# Tuning an antibody Fv against a bacterial cytoplasmic protein

The target, a bacterial cytoplasmic protein or one domain of it: MPNTADKQTSPQQELIDAINQIMPFGKYQGRRLLELPEPYLVWFHKEGFPNNKLGRQLALIYEVKLNGLEGMLKPLLKRKAPK

The starting Fv, numbered sequentially along each chain (H: marks heavy, L: marks light, and target residues have no prefix): VH: QVQLVQSGAEVKKPGSSVKVSCKASGYTSRFSLISWVRQAPGQGLEYLGYIIPSDGETNYNEKFKGRVTITADKSTSTAYMELSSLRSEDTAVYYCARSFFILGKIVIGTVWGQGTMVTVSS VL: DVVMTQSPLSLPVTLGQPASISCRSSQSLVDSDGDTWLNWFQQRPGQSPRRLIYKVSNRSSGVPDRFSGSGSGTDFTLKISRVEAEDVGVYYCMQNLQLPLTFGQGTKLEIK

Here is the predicted structure of the unmutated complex.
């Protein structure tokens, strides 16, 4: 039935999803992408972002940091679940 | 480093048009846009409009209705602002600023072009 | 359009002393989520503007902590706790709650 069709992600929800995405591997595994150090993202840019959703999210976070937007987006980080 | 580099100064006669370019470096996402702001000599800042280069969406300050046209060329990463029917009060420095559409708001970032002086005189 | 009104328009300050700039909007800058969309920009002589403060009180990256913003609703203040020579320039408040974006008239800060 068409009522189960996936909702298309809005541009704003895409940004919120990217900043809150958990880094699944590497030196900073477990951090939210917005919290990755800028030098690490610069390294990814030089080596090439992965050709997948995570890679597009990393490239977006790279752009956010290059344009001085990190501080504006920090309040949109989701709180950790209660114990 | 992200930069915006604008075209050089222009001297124009009243009634003519001017087209200022703004070349961007760095990544561009669909959240990125270019805002245009001007500053007449000894005066404050005034918003002209914006363009989202990824889809061509624009907004214009109604004060300039019909005289401002903002365009972008994605292949060259360049935005353009054209102001027609120039008057002496249009003499100003014209800036482009990298901006973002966040939470339904236009957020002017930290990166601005160097400014383009446009002088309108007879 | 939202009218932004600054005072004073000219602010001579002794080096090392505090400075305070007021900005008033013609309507509330609070959106339906409770966020307040007021910014401060600095323009040093001969330079392009740069954003100092966003959402009332948040310093942009690289802005010294001697700059602070406060206020709510329609009344806002930018403070510099100890003015340095590099702080000379013109300061603008700006609202981005709604289009068109609108700026205050500017406050020229000078060392006297």

All structures and changes in binding described here come from computation, not measurement.

## The heavy-chain loops around target Glu63

What does leucine in place of H:Phe100, in CDR-H3, do to binding?

Result: Computed binding goes up, and this mutant becomes the template, the design on which further mutations are made. Phenylalanine lies against Glu63, Asn67 and Leu69, while leucine keeps Glu63 and Asn67. The pose also shifts: H:Arg30 gains a hydrogen bond to the Thr9 backbone, and H:Leu103 reaches Leu15 and Met72. In exchange, H:Val2 leaves Leu66, H:Tyr27 leaves Tyr62, and H:Ser29 loses its backbone hydrogen bond to Glu63. The smaller side chain may let the Fv settle more comfortably.

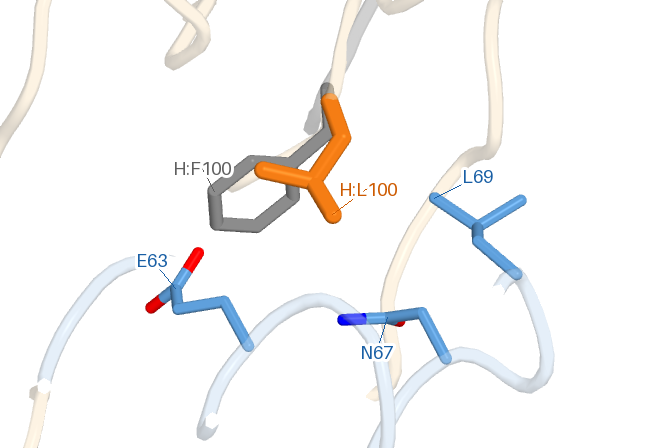
Leucine (orange) in place of H:Phe100 (gray, from the old binder overlaid on the new pose), with target Glu63, Asn67 and Leu69 in blue. Here and below, any dashes link polar atoms that lie close in one sampled model; some don't hold up in repeat predictions, and the text doesn't count them.

How does glycine in place of H:Tyr27, in CDR-H1, fare?

Result: The mutation is predicted to be neutral, and the template stays. Tyrosine rests on Arg56 and Ala59 and hydrogen-bonds to the Arg56 backbone, whereas glycine has no lasting contact. Those interactions apparently contribute little.

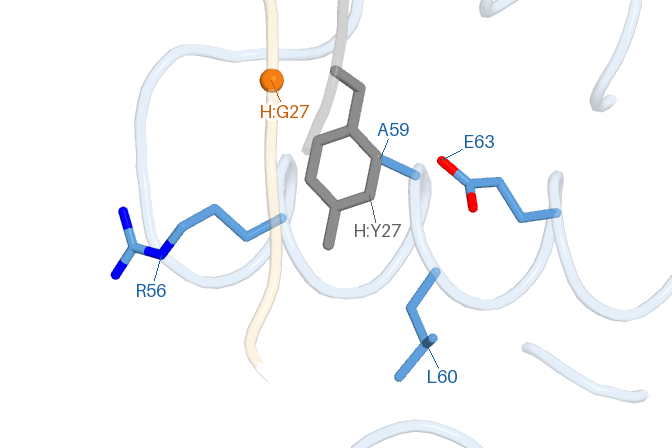
Glycine in place of H:Tyr27, with target Arg56, Ala59, Leu60 and Glu63.

What happens with histidine in place of H:Ser32, in the same loop?

Result: This is a far better predicted binder, and it becomes the template. In the shifted pose, serine has no stable hold on the target. Histidine both hydrogen-bonds to Glu63 and lies against it, and H:Ile102 gains contact with Leu15. The longer side chain probably carries a hydrogen-bond donor across a gap that serine spans poorly.

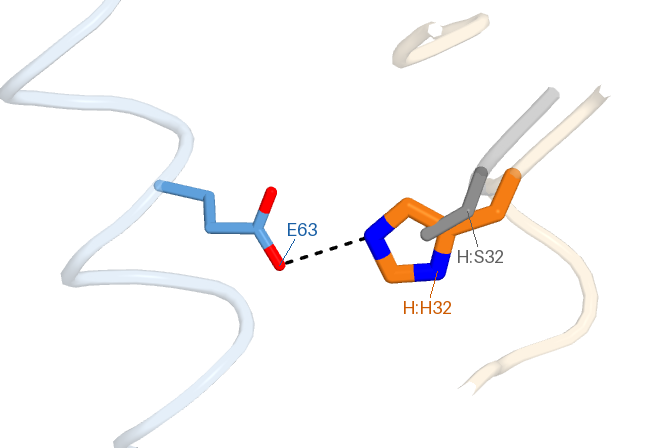
Histidine in place of H:Ser32, with target Glu63.

Does glutamate in place of H:Tyr27 make a difference?

Result: Computed binding is about the same, so tyrosine stays. The ring's contacts with Arg56 and Ala59 disappear, and glutamate forms no lasting pair with Arg56 despite their opposite charges.

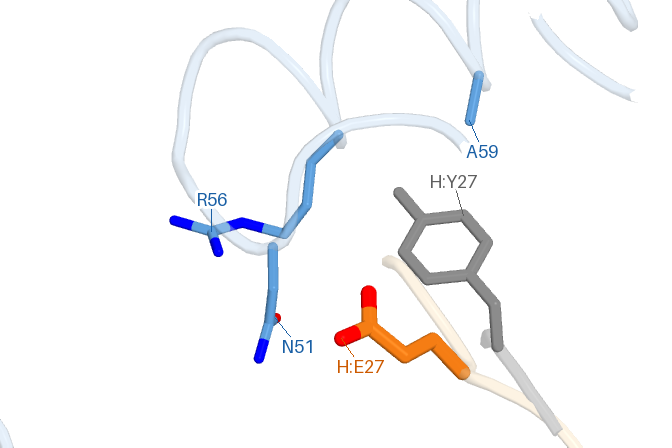
Glutamate in place of H:Tyr27, with target Asn51, Arg56 and Ala59.

## CDR-H2, CDR-H3 and CDR-L1

What is the effect of asparagine in place of H:Ile52, in CDR-H2?

Result: The mutation is expected to help, and it joins the template. Neither residue makes persistent contact with the target, although H:Ile102 now touches Leu73. An indirect effect on the neighboring loops is possible, but the contacts at position 52 do not explain the gain.

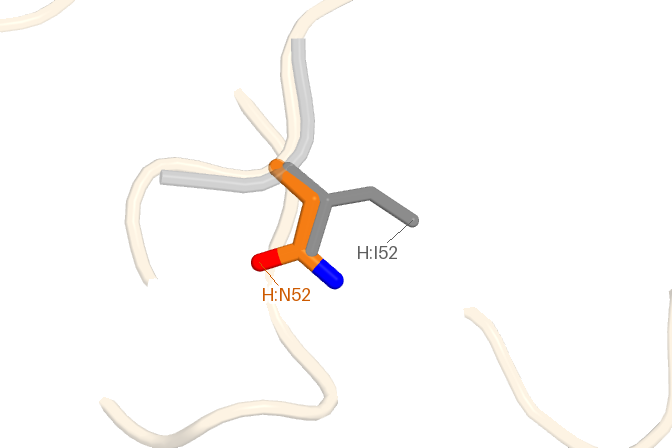
Asparagine in place of H:Ile52, with no target residue near enough to show.

How does arginine in place of H:Lys105, in CDR-H3, compare?

Result: Predicted binding hardly moves, and lysine is kept. Lysine leans on Met72, and arginine on both Met72 and Leu69. Each offers a flexible stalk with a positive tip, which may make them interchangeable here.

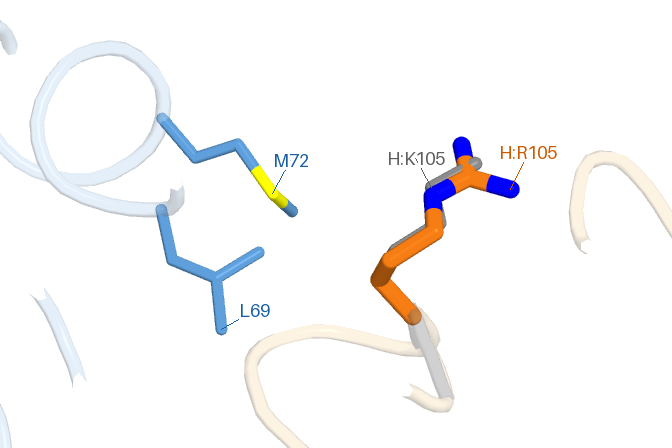
Arginine in place of H:Lys105, with target Leu69 and Met72.

What about serine in place of L:Asp31, in CDR-L1?

Result: No real change in binding is predicted, and the template stands. Neither side chain settles against the target, so the lost negative charge seems to have had no important partner there.

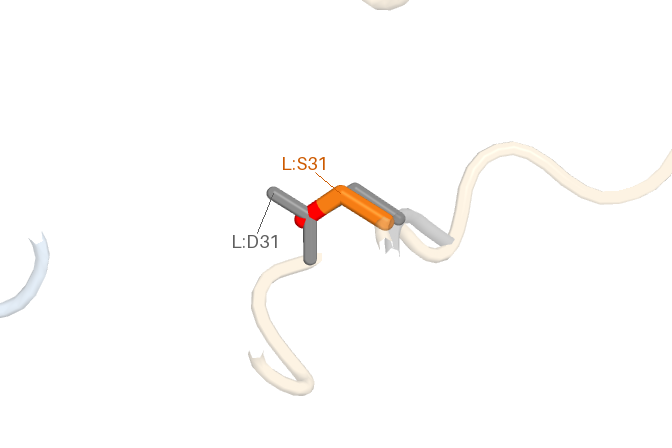
Serine in place of L:Asp31, with no target residue near enough to show.

## The target helix bearing Leu60 and Glu63

What follows from serine in place of H:His32, now that the template carries H:Asn52?

Result: Computed binding goes down, and histidine stays. Serine only grazes Glu63, giving up the hydrogen bond and the ring's close fit, while L:Lys55 loses its packing against Gly68. New contacts of H:Tyr27 with Glu63 and L:Arg51 with Asn67 apparently do not compensate.

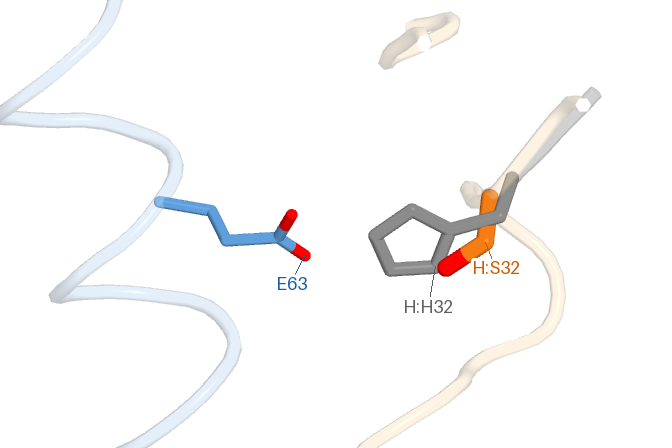
Serine in place of H:His32, with target Glu63.

How does the present template respond to phenylalanine in place of H:Leu100?

Result: The mutant is a far poorer predicted binder, so leucine remains. In this template, leucine touches Glu63, Asn67 and Leu69. Phenylalanine keeps Glu63 and Leu69 but trades Asn67 for Leu60 and Val64. Although these are plausible hydrophobic partners, the rigid ring may be too bulky for the surrounding loops to seat well.

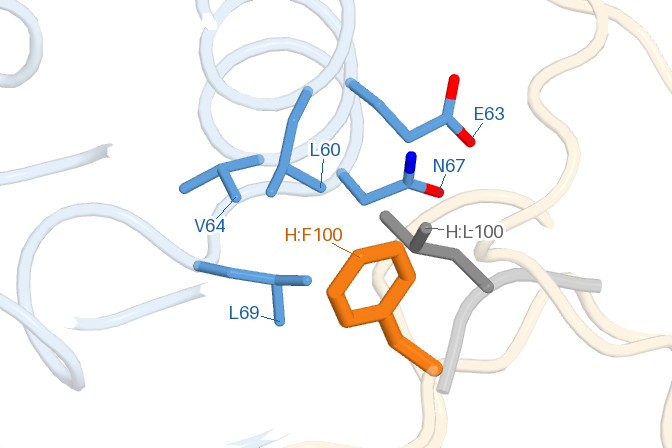
Phenylalanine in place of H:Leu100, with target Leu60, Glu63, Val64, Asn67 and Leu69.

## The surfaces around target Pro11 and Leu69

What does tyrosine in place of H:Phe31, in CDR-H1, bring?

Result: It is predicted to be neutral and is not adopted. Phenylalanine nestles among Pro11, Glu14, Leu15 and Leu60. Tyrosine keeps its ring against Pro11 and Leu60 and hydrogen-bonds to the backbones of Pro11 and Leu15. The new bonds may just offset the lost packing and the cost of taking a hydroxyl out of water.

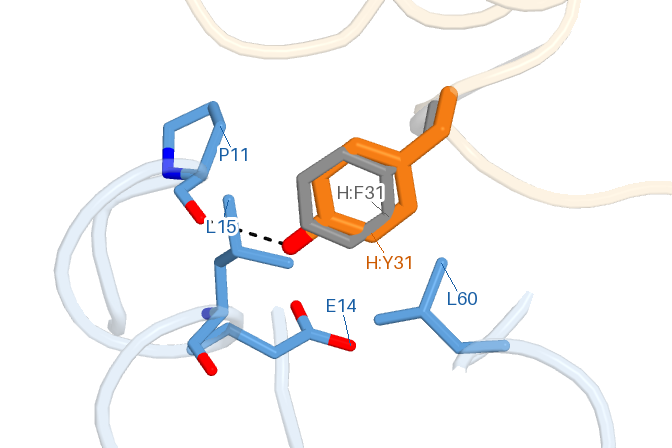
Tyrosine in place of H:Phe31, with target Pro11, Glu14, Leu15 and Leu60.

Where does tryptophan in place of H:Lys105 leave the design?

Result: This mutation is expected to hurt, and the template keeps lysine. Tryptophan touches Met72 just as lysine does, but H:Ile102 loses Leu73. The bulky ring may disturb the loop, or the charge shared by lysine and arginine may matter.

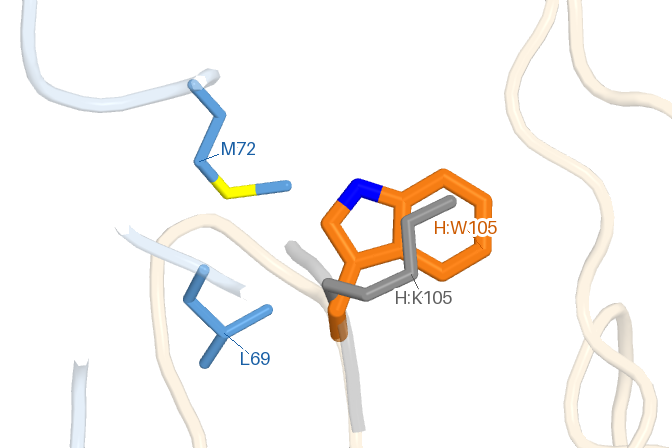
Tryptophan in place of H:Lys105, with target Leu69 and Met72.

Does isoleucine in place of H:Val107, in CDR-H3, alter binding?

Result: Computed binding stays about level, and valine is retained. Both residues sit against Asn67 and Leu69. With the larger one, H:Leu100 loses those same partners and H:Ile102 loses Leu73, so lost contacts do not always bring a predicted penalty.

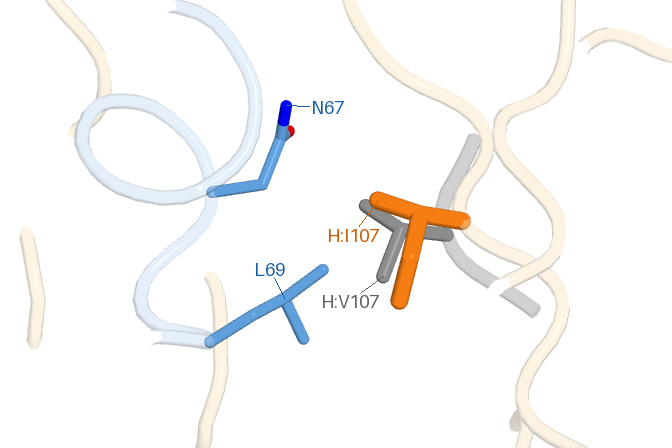
Isoleucine in place of H:Val107, with target Asn67 and Leu69.

What comes of asparagine in place of H:Phe31?

Result: The mutation is predicted to be strongly deleterious, and phenylalanine stays. Asparagine still meets Pro11 and Leu60 but gives up Glu14 and Leu15. Elsewhere, H:Leu100 loses Asn67, while H:Tyr27 gains packing with Arg56 and a hydrogen bond to its backbone. Since tyrosine is tolerated, this largely nonpolar patch probably needs a large ring to cover it.

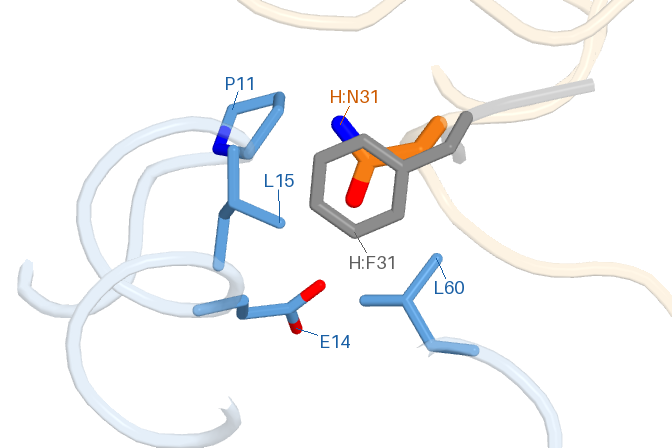
Asparagine in place of H:Phe31, with target Pro11, Glu14, Leu15 and Leu60.

## The tips of CDR-H3 and CDR-H2

How does isoleucine in place of H:Leu103, in CDR-H3, perform?

Result: It makes a poorer predicted binder and is set aside. Both isomers touch Leu15, Met72 and Leu73, so the contacts alone do not account for the drop. Isoleucine branches at the beta carbon, next to the backbone, which may suit the loop's shape less well.

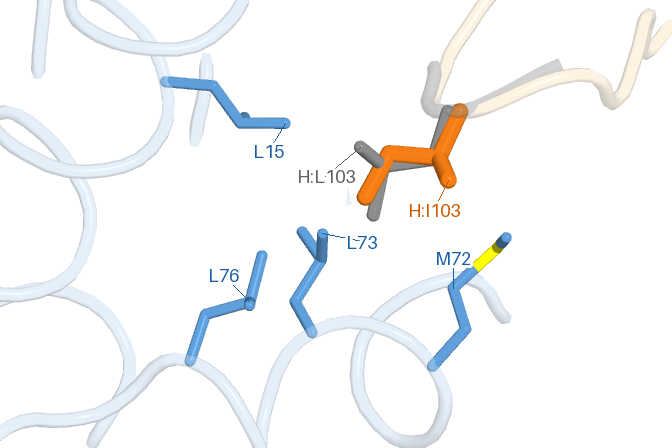
Isoleucine in place of H:Leu103, with target Leu15, Met72, Leu73 and Leu76.

What changes with asparagine in place of H:Asp55, in CDR-H2?

Result: Binding is expected to be much the same, and the template is unchanged. Neither the acid nor the amide engages the target consistently. H:Tyr27 gains a hydrogen bond to the Arg56 backbone, an interaction that again seems to count for little.

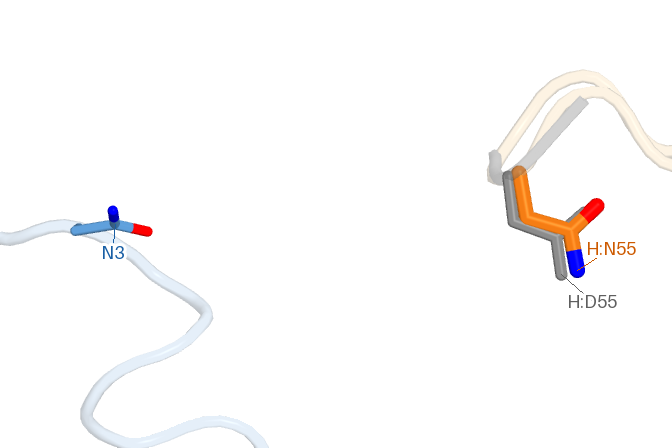
Asparagine in place of H:Asp55, with target Asn3.

What does tryptophan in place of H:Leu103 do?

Result: The swap is predicted to be neutral, so leucine stays. Tryptophan retains Leu15, Met72 and Leu73 and extends to Gln12, Ile16 and Leu76. There appears to be room for a large ring, but covering more surface brings no computed advantage.

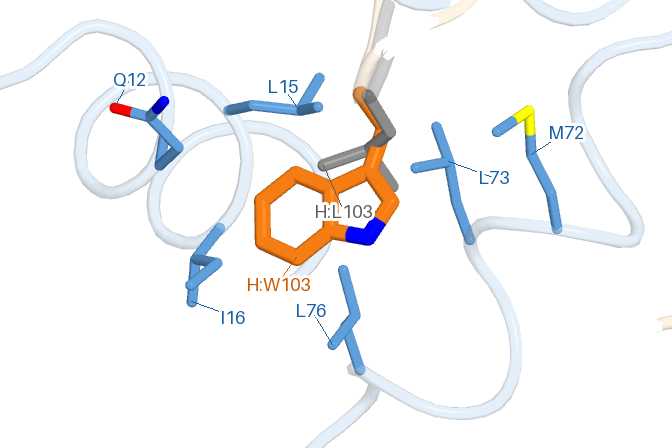
Tryptophan in place of H:Leu103, with target Gln12, Leu15, Ile16, Met72, Leu73 and Leu76.

How does valine in place of H:Leu103 turn out?

Result: Computed binding falls, and leucine is kept. The shorter valine holds on to Met72 but no longer reaches Leu15 or Leu73. Valine and isoleucine are beta-branched while leucine and tryptophan are not, which suggests that branching matters here as well as reach.

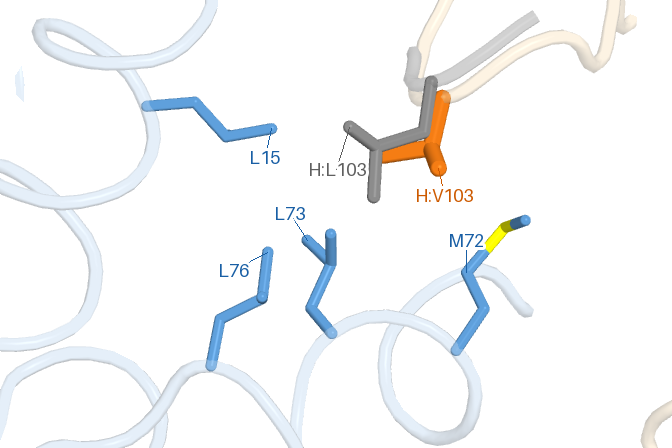
Valine in place of H:Leu103, with target Leu15, Met72, Leu73 and Leu76.

## The interface as a whole

The best design carries leucine in place of H:Phe100, histidine in place of H:Ser32 and asparagine in place of H:Ile52. It is a far better predicted binder than the starting Fv, and its interface is modelled with confidence.

Its sequence: VH: QVQLVQSGAEVKKPGSSVKVSCKASGYTSRFHLISWVRQAPGQGLEYLGYINPSDGETNYNEKFKGRVTITADKSTSTAYMELSSLRSEDTAVYYCARSLFILGKIVIGTVWGQGTMVTVSS VL: DVVMTQSPLSLPVTLGQPASISCRSSQSLVDSDGDTWLNWFQQRPGQSPRRLIYKVSNRSSGVPDRFSGSGSGTDFTLKISRVEAEDVGVYYCMQNLQLPLTFGQGTKLEIK

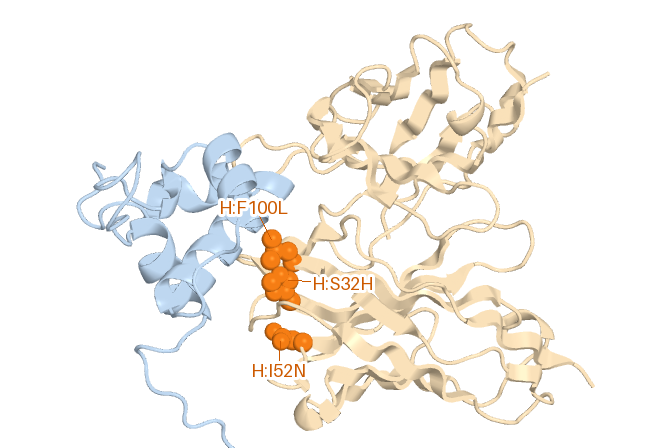
The whole complex, with the target pale blue, the binder pale orange and the side chains that differ from the start as orange spheres.

The predictions favor a binder that meets this target's helices mainly through CDR-H1 and CDR-H3. Beside Glu63, they prefer the hydrogen-bonding ring of H:His32 to serine, and the compact H:Leu100 to phenylalanine. Over Pro11, Leu15 and Leu60, they favor an aromatic ring, either H:Phe31 or tyrosine, with a steep penalty for asparagine. Against Leu15, Met72 and Leu73, they favor H:Leu103 or tryptophan over the beta-branched isoleucine and valine.

Around this core, H:Lys105 or arginine is predicted to serve better than tryptophan, and H:Asn52 better than isoleucine, though it has no direct partner. The mutations tried at H:Tyr27, H:Asp55, H:Val107 and L:Asp31 leave computed binding about level. The model also shows salt bridges from H:Arg30 to Glu14 and from H:Arg98 to Glu63, hydrophobic packing by H:Ile102, and light-chain contacts from Leu66 to Leu69, but no mutant tests these directly. Overall, the predictions favor side chains shaped to fit each patch and give no reward for added bulk alone.